How do you grip a surface made mostly of loops and dotted with acids? Burying a carboxylate costs it its water, so a binder has to offer something in exchange, while also fitting the exposed backbone and aromatic rings nearby. That is the problem at this site on a ricin B lectin domain-containing protein from Entamoeba.

Target: MNGKQLKYQFCPKNFSNFALDICGGGEYRRAPLVIFDNNGNTSQLFYYQDGYLINKKSHLALSASSEDDPERIEVIQSPQRNQAEQLWKIYESNKKGCVIWSVKYPTLCMTVEEGNYSDDTSIILQQYDKSGNQRFVINCK

The starting antibody Fv: VH: QVQLQQPGAELVKPGASVKVSCKASGYTFTRSIMYWVKQRPGQGLEWIGRIHPLAEFTNYNQKFKGKATLTVDKSSSTAYMQLSSLTSEDSAVYYCAIKPLGGAPGLAYWGQGTSVTVSS VL: DIVMTQSQKFMSTSVGDRVSVTCKASQNVNNGVAWYQQKPGQSPKALIYSATRRYSGVPDRFTGSGSGTDFTLTISNVQSEDLAEYFCQQTFNYAGTFGAGTKLELK

Predicted starting complex, target first:
């Protein structure tokens, strides 16, 4: 008997024509998390399990990374490991959307870089400052 | 320093194909999306297609589907655009340009352009 | 496709002037507009992204404004080297369409 596993789509608050996606088609290790045209593809769907956000298409876990720039912590996907960089806490506020917090960096949250609401804009981690580019709406699928 | 090196000119016959190169340096080749843009003399700019070098995933402007084919050679940091079944309407300057992953959403760096001339 | 309209093909100016180049999108594109400068015989050079932000090395006299459908590139204190063609581009989606261009000419 196969149970249904909930799949989540994350849209930037007030910009639901975009959704969180994996750059470059969603299958490759270290590919960046971005926003992209909301098209419902499996690369825009995530399982949230035991604190991991796992891409439906790639089966890779969202991971905080400072490898390319220690001053700019981006979100990428990589094989699931028992690592704090891959753990996320999602706190929802009814009309305000949700904030996606890093466990590794507990004062940092997922942020649409510079508020650029366009295809392929990166998601980075920044200090929570209540800005709208740190808010997402969750759609169950 | 980011550089995109293209050949200056290509002279080709109608009905033939041409493959225009764009050799990248000064950045990590797989951390940018490569766009190709057409400009006819005295005309504006028209995007042709784009390729994500890491995944080799492509998107094309509908007008150029079947006309243009985009590929990359990651080992040489070189992108290619092949234009097939050439006609006089394909005579133009062709640019490669990049949108860096993580940063400004526009086309931050451009090659110098390749002038393709289709003549009988 | 999203159509980007630059209604002025040519604009005349003098050194020291303030000029504004306009661009209108056929639909809401948020702040997703870039501006480029192209001098004769050269490739385009990126000036502005996200409607208002300058690329590194772009002089302060270039400013972008607007959101939604109406966008403006303003050049204050025009210099002789600013005489070029200016293109807008929507960067809202990956199929980034360009305006037809506005040529800035010396009076």
């Amino acid at each position: 008997m196969n149970g249904k596993q909930l799949k989540y789509q994350f849209c930037p608050k007030n910009f639901s024509n975009f959704a969180l996606d994996i750059c470059g088609g969603g299958e490759y290790r270290r590919a960046p998390l971005v926003i992209f045209d909301n098209n419902g593809n499996t690369s825009q769907l995530f399982y949230y399990q035991d604190g991991y956000l796992i891409n439906k298409k790639s089966h890779l876990a969202l991971s905080a990374s400072s490898e390319d720039d220690p001053e700019r912590i981006e979100v990428i996907q990589s094989p699931q490991r028992n690592q704090a960089e891959q753990l996320w806490k999602i706190y929802e506020s009814n009309k305000k959307g949700c904030v996606i917090w890093s466990v590794k960096y507990p004062t940092l949250c997922m942020t649409v870089e510079e508020g650029n609401y366009s295809d392929d804009t990166s998601i980075i981690l920044q200090q929570y400052d209540k800005s709208g580019n740190q808010r997402f709406v969750i759609n169950c699928k | 320093q980011v550089q995109l090196q293209q050949p200056g000119a290509e002279l080709v016959k109608p009905g033939a194909s041409v493959k225009v190169s764009c050799k990248a340096s000064g950045y990590t080749f797989t951390r940018s999306i490569m766009y190709w843009v057409k400009q006819r003399p005295g005309q504006g700019l028209e995007w042709i297609g784009r390729i994500h070098p890491l995944a080799e995933f492509t998107n094309y402007n509908q007008k150029f589907k079947g006309k243009a084919t985009l590929t990359v050679d990651k080992s040489s940091s070189t992108a290619y655009m092949q234009l097939s079944s050439l006609t006089s309407e394909d005579s133009a300057v062709y640019y490669c340009a990049i949108k860096p992953l993580g940063g400004a959403p526009g086309l931050a760096y451009w090659g110098q352009g390749t002038s393709v001339t289709v003549s009988s | 496709d999203i159509v980007m309209t630059q209604s002025q093909k040519f604009m005349s100016t003098s050194v020291g002037d303030r000029v504004s180049v306009t661009c209108k999108a056929s639909q809401n594109v948020n702040n997703g507009v870039a501006w480029y400068q192209q001098k004769p015989g050269q490739s385009p050079k990126a000036l502005i992204y996200s409607a208002t932000r300058r690329y590194s090395g772009v002089p302060d006299r270039f400013t972008g404004s607007g959101s939604g459908t109406d966008f403006t590139l303003t050049i204050s204190n025009v210099q002789s080297e600013d005489l070029a063609e200016y293109f807008c581009q929507q960067t809202f989606n990956y199929a980034g369409t360009f305006g037809a261009g506005t040529k800035l000419e010396l009076k």

All structures and binding effects here are computed predictions, not measurements. Numbering runs sequentially along each chain, not by an antibody scheme. Antibody residues are labelled heavy or light, and the baseline is the best design so far.

## Round 1: heavy K99→H, light R53→Y

Heavy K99 in CDR-H3 only grazes target D119 and D120. Light R53 in CDR-L2 lies against target E114, forming a salt bridge and a hydrogen bond to its backbone.

The predicted outcome for engagement of the target is a large loss, so the baseline stays. The variant has no reliable pose to inspect. Both changes remove positive charge near acids, a plausible cause, but their effects can't be separated.

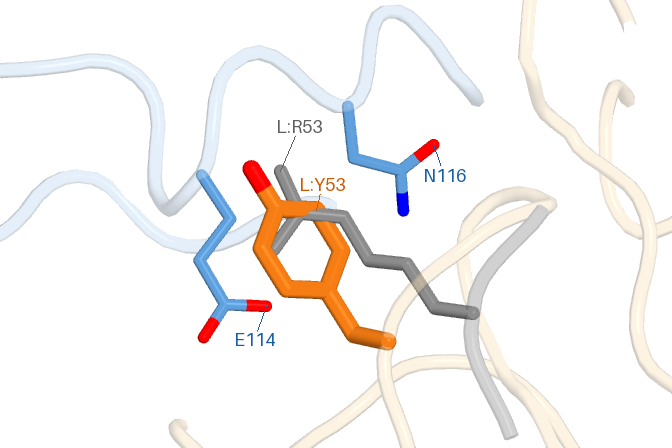
Light R53→Y near target E114 and N116, with the old side chain gray, the new one orange and target residues blue. These views use one predicted model apiece and draw its polar contacts as dashes; the text follows the consensus of the predictions, so the two can differ.

## Round 2: heavy G102→R, light R53→N

Heavy G102 in CDR-H3 hydrogen-bonds through its backbone to target S122, and light R53 is still paired with target E114.

So, this variant versus the baseline: it is predicted to bind more weakly, and is dropped. Heavy R102 sits against target R72, putting like charges together, while light N53 hardly reaches target E114. Heavy R31 also loses its salt bridge to target E74, though heavy K99 gains one to target D120. Either change could be responsible.

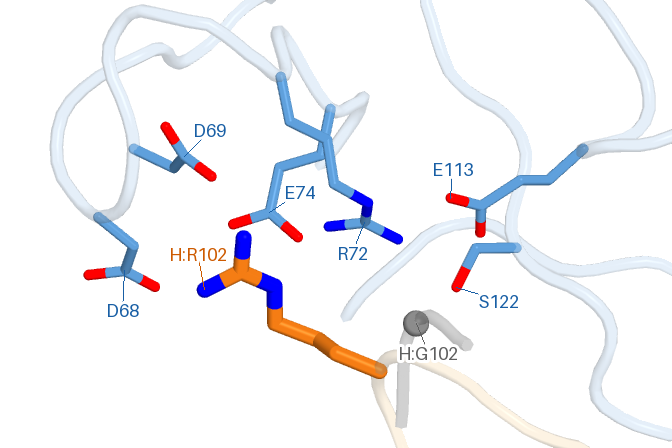
Heavy G102→R with target R72, E74, E113 and S122 among its surroundings.

## Round 3: heavy R31→S

Heavy R31 in CDR-H1 forms salt bridges with target D68 and E74, but also lies close to the positive target R72.

What this change produces is much weaker predicted binding, and arginine stays. No dependable pose emerges. Serine is short and neutral, so I infer that pairing with those acids is worth far more than escaping the nearby like charge.

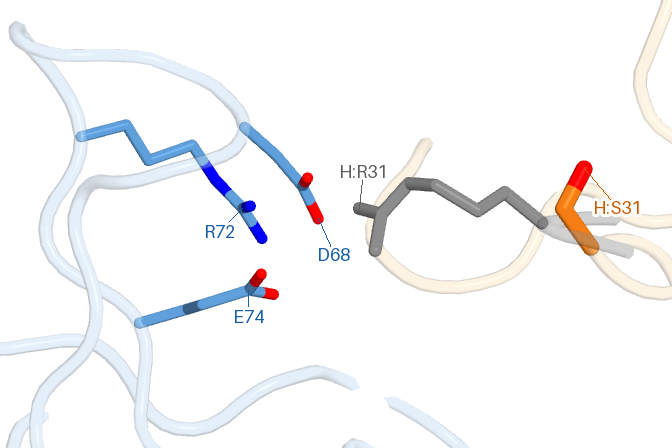
Heavy R31→S beside target D68, R72 and E74.

## Round 4: light N30→L, light S50→G

Light N30 in CDR-L1 rests on target F15. Light S50 in CDR-L2 hydrogen-bonds to target N116.

The modelled outcome for binding is an improvement, and both changes enter the baseline. Light L30 still meets target F15, while light G50 only brushes target N116. Nearby, light N31 gains a hydrogen bond to the backbone of target Y117, and light Y49 settles against target E114. Leucine may suit the phenyl ring better, or glycine may let the loops approach more closely; the credit belongs to the pair.

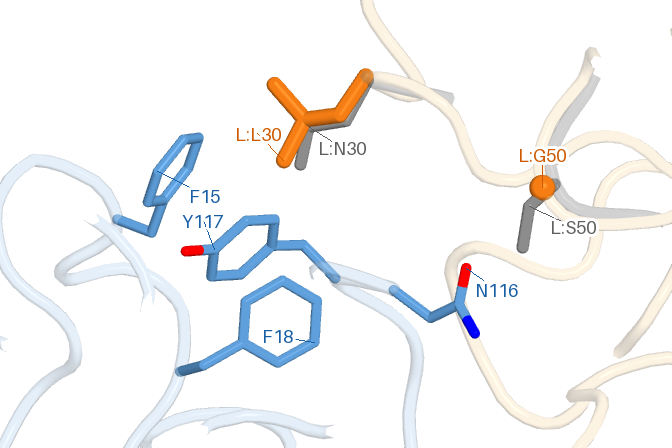
Light N30→L and S50→G with target F15, F18, N116 and Y117.

## Round 5: light F92→H

Light F92 in CDR-L3 leans on target N17 and F18 and makes a backbone-to-backbone hydrogen bond with target D119.

Against the baseline, the variant is predicted to bind tighter, so histidine is carried forward. It keeps the target F18 and D119 contacts and adds hydrogen bonds to target N17 and the backbone of target Y117. This partly polar pocket probably prefers a ring that can both pack and hydrogen-bond.

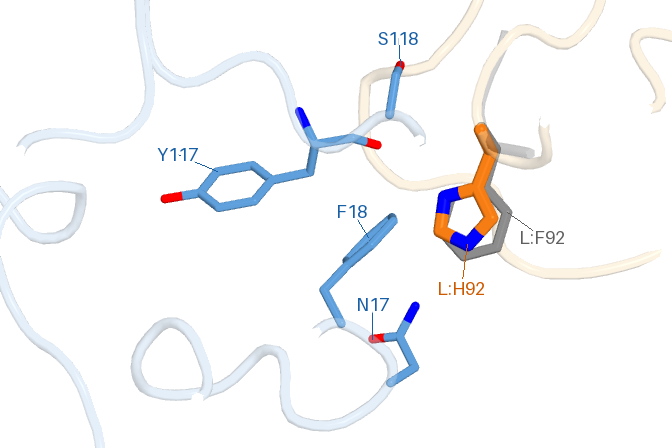
Light F92→H among target N17, F18, Y117 and S118.

## Round 6: heavy F57→Y, heavy L101→V

Heavy F57 in CDR-H2 lies against target G24. Heavy L101 in CDR-H3 contacts target C23 and P32.

These changes produce weaker computed binding, and neither is kept. Heavy Y57 is nearly out of contact with target G24, and the shorter heavy V101 retains target P32 but loses C23. Both look conservative, yet each thins the packing on this patch, which may explain the result.

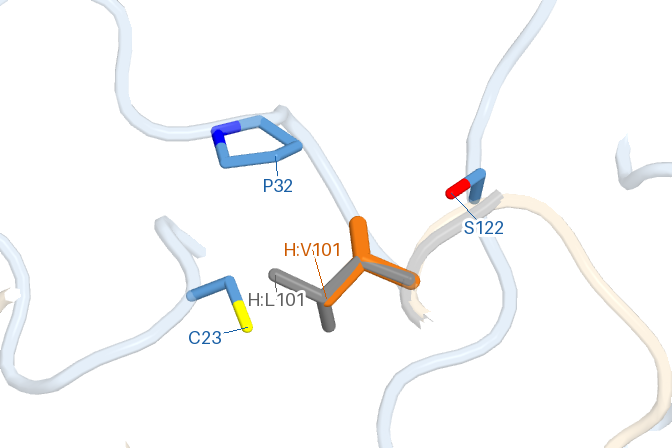
Heavy L101→V near target C23, P32 and S122.

## Round 7: heavy P105→Y, light G50→F

Heavy P105 in CDR-H3 sits against target N116 and S118, while light G50 just skims target N116.

The predicted outcome is a large loss, leaving the baseline as it is. Light F50 does pack against target N116, but heavy Y105 finds no stable contact, and light N31 loses its hydrogen bonds to the backbone of target G115 and Y117. My guess is that one or both rings crowd this target loop.

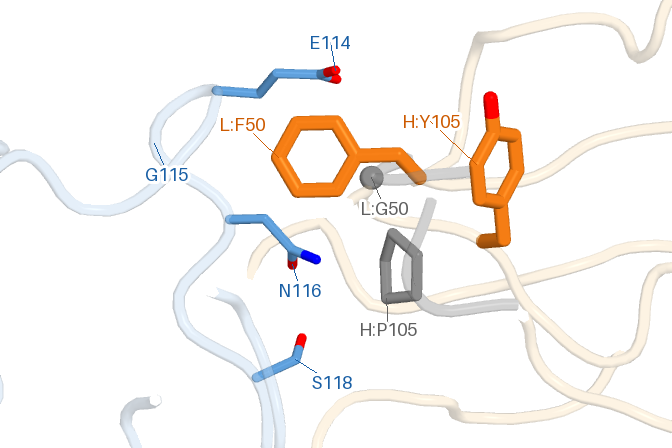
Light G50→F and heavy P105→Y around target E114, G115, N116 and S118.

## Round 8: heavy G102→P, light R53→K

Heavy G102 has its backbone hydrogen bond to target S122. Light R53 holds target E114 through packing, a salt bridge and a hydrogen bond to the backbone.

Compared with the baseline, this variant is expected to bind tighter, and both changes stay. Heavy P102 rests on target R72 and hydrogen-bonds to it through its own backbone. Light K53 gives up the salt bridge, keeps the other target E114 contacts and gains a hydrogen bond to target N116. Elsewhere, light H92 loses its bond to target N17.

Proline may stiffen the loop usefully without the repulsion arginine brings, while lysine preserves reach and charge. Neither is tested alone.

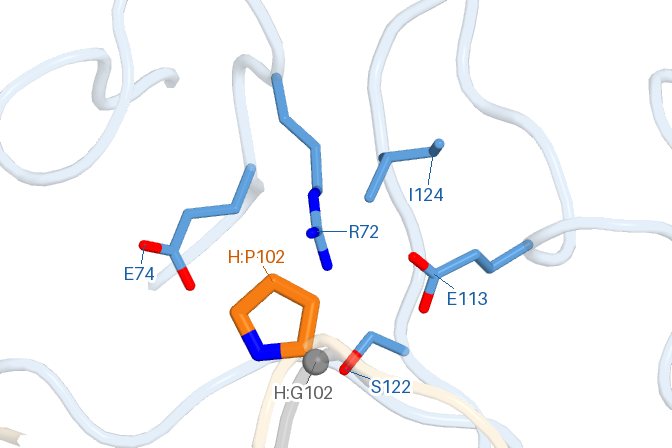
Heavy G102→P with target R72, E74, E113, S122 and I124.

## Round 9: heavy R31→P, light G50→S

Heavy R31 packs against target D68 and pairs with both D68 and E74. Light G50 has only a marginal contact with target N116.

The pair gives much weaker predicted binding and is discarded. Light S50 recovers its hydrogen bond to target N116, but heavy P31 makes no lasting contact, and CDR-H2 loses packing on target G24 and A31. Given round 3, the missing charge is the likelier cause, though serine may contribute.

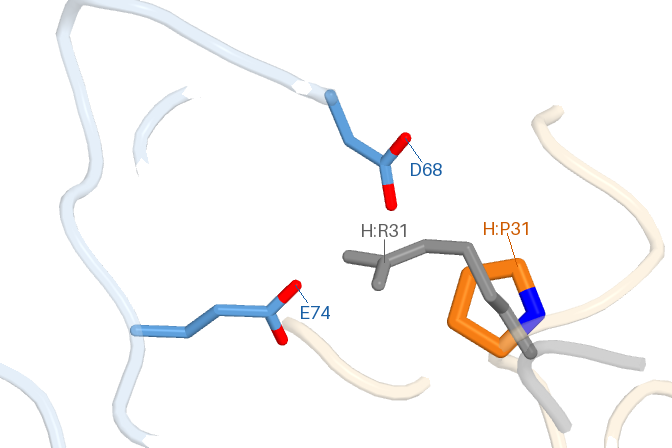
Heavy R31→P facing target D68 and E74.

## Round 10: heavy L54→F, light Y49→P

Heavy L54 in CDR-H2 nestles against target Y28 and A31. Light Y49, a framework residue, hydrogen-bonds to target E114 and packs against E114 and N116.

For predicted engagement, the outcome is a large loss, so the baseline holds. There is no trustworthy pose to explain it. Phenylalanine could be too bulky, while proline removes the tyrosine ring and could distort the framework strand.

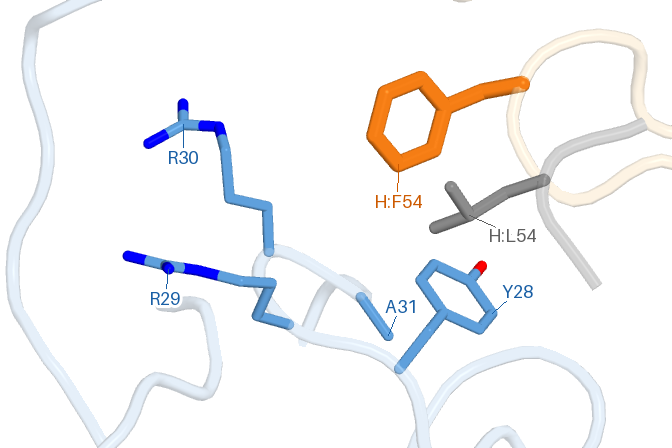
Heavy L54→F beside target Y28, R29, R30 and A31.

## Round 11: heavy R50→K

Heavy R50 in CDR-H2 forms a salt bridge with target D120.

So, lysine versus the baseline: modelled binding is far weaker, and arginine remains. The variant finds no convincing pose despite keeping the charge. Presumably this site needs arginine's extra reach or its flat guanidinium group, which can meet both oxygens of a carboxylate.

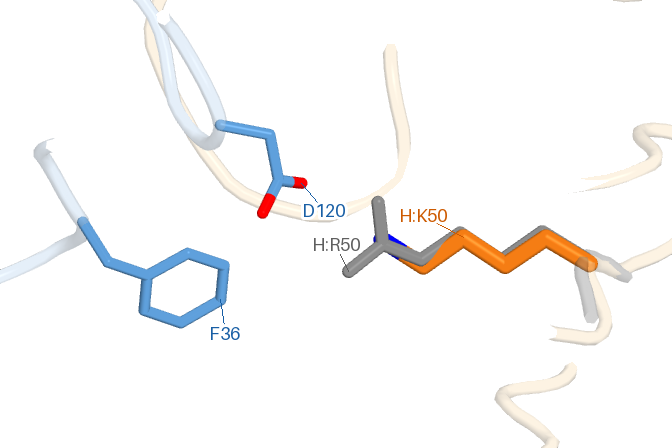
Heavy R50→K near target F36 and D120, with the variant overlaid on the earlier design's pose.

## Round 12: heavy G103→R, light Y94→F

Heavy G103 in CDR-H3 hydrogen-bonds through its backbone to target E113. Light Y94 in CDR-L3 contacts target F36 and D119, with its backbone hydrogen-bonded to D119.

Together they produce much weaker predicted binding and are not adopted. Light F94 keeps the tyrosine's contacts, whereas heavy R103 loses the target E113 bond and presses against target R72. As in round 2, repulsion is a suspect, as is lost glycine flexibility.

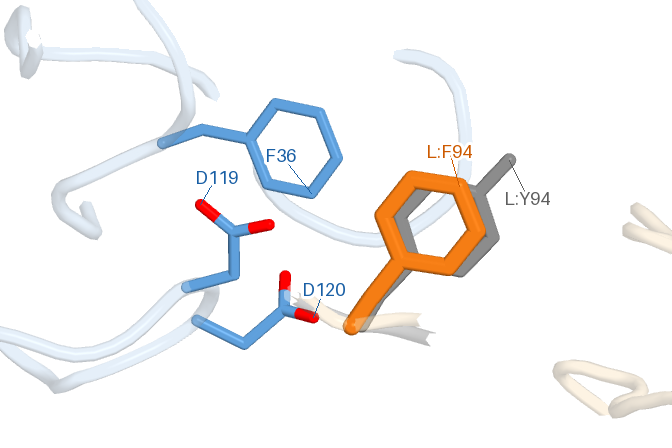
Light Y94→F with target F36, D119 and D120.

## Round 13: light Y49→R

Light Y49 lies across target E114 and N116 and hydrogen-bonds to E114.

The computed outcome for binding is a loss, so tyrosine stays. Arginine makes a salt bridge with target E114, but the packing disappears, as does light K53's hydrogen bond to target N116. The ring's fit seems to be worth more than an added charge pair.

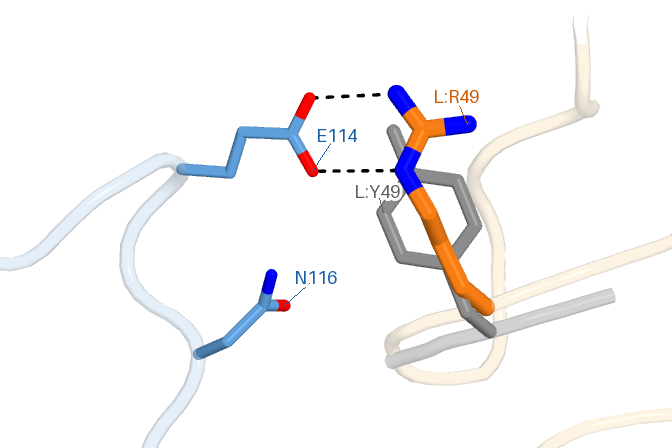
Light Y49→R next to target E114 and N116.

## Round 14: heavy R31→K

Heavy R31 touches target D68 and bridges to both D68 and E74.

This variant and the baseline are predicted to bind about the same, and the baseline is retained. Lysine reproduces those contacts. Taken with serine and proline, this suggests that the position needs a long cation, and is less particular about which than heavy R50 is.

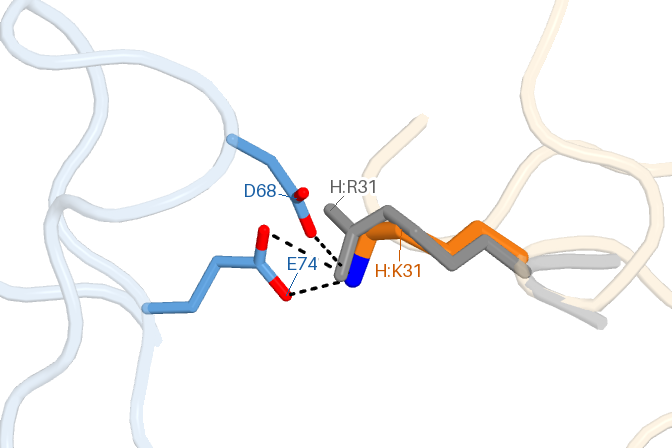
Heavy R31→K with target D68 and E74.

## Round 15: light Y94→F

Light Y94 packs against target F36 and D119 and uses its backbone to hydrogen-bond to D119.

What the change produces is essentially unaltered predicted binding, so the baseline keeps tyrosine. Phenylalanine preserves the contacts, suggesting that the hydroxyl is dispensable. That also points to heavy G103→R as the main cause of the loss in round 12.

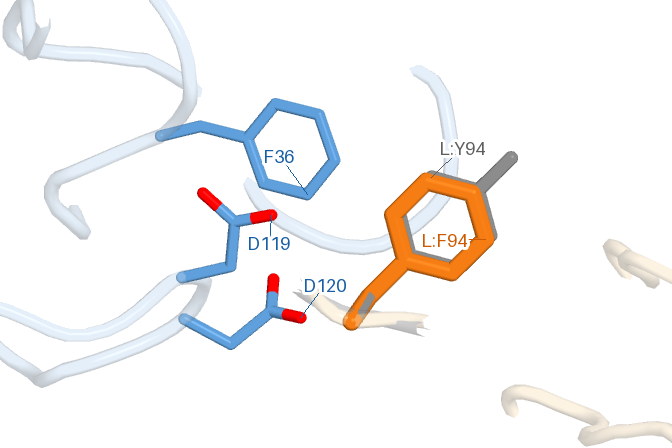
Light Y94→F on its own, beside target F36, D119 and D120.

## What the target wants

The best design is the one from round 8, carrying heavy G102→P and light N30→L, S50→G, F92→H and R53→K. It has a confidently modelled interface and is predicted to bind far better than the start.

Final sequence: VH: QVQLQQPGAELVKPGASVKVSCKASGYTFTRSIMYWVKQRPGQGLEWIGRIHPLAEFTNYNQKFKGKATLTVDKSSSTAYMQLSSLTSEDSAVYYCAIKPLPGAPGLAYWGQGTSVTVSS VL: DIVMTQSQKFMSTSVGDRVSVTCKASQNVLNGVAWYQQKPGQSPKALIYGATKRYSGVPDRFTGSGSGTDFTLTISNVQSEDLAEYFCQQTHNYAGTFGAGTKLELK

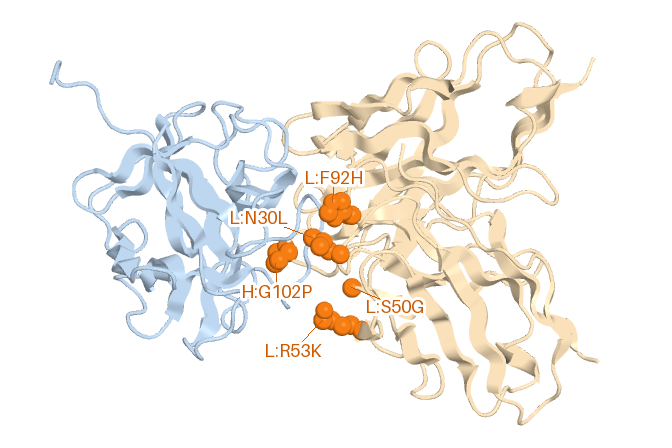
The final complex, with the target pale blue, the binder pale orange and side chains that differ from the start as orange spheres.

The predictions favor carefully placed positive charge: arginine or lysine at heavy 31 for target D68 and E74, and arginine rather than lysine at heavy 50 for target D120. They also favor rings on the light chain: tyrosine at 49 across target E114 and N116, histidine at 92 by target F18, and tyrosine or phenylalanine at 94 on target F36.

With evidence only from paired changes, they favor light L30 on target F15, light G50 and K53 by target N116, and heavy P102 on target R72. On similarly shared evidence, keep heavy L54, F57 and L101 packed against the target patch from C23 to P32, and heavy K99 near target D120.

The predictions argue against arginine at the CDR-H3 tip beside target R72, adding bulky rings at both light 50 and heavy 105, and trading the fit of light Y49 for a salt bridge.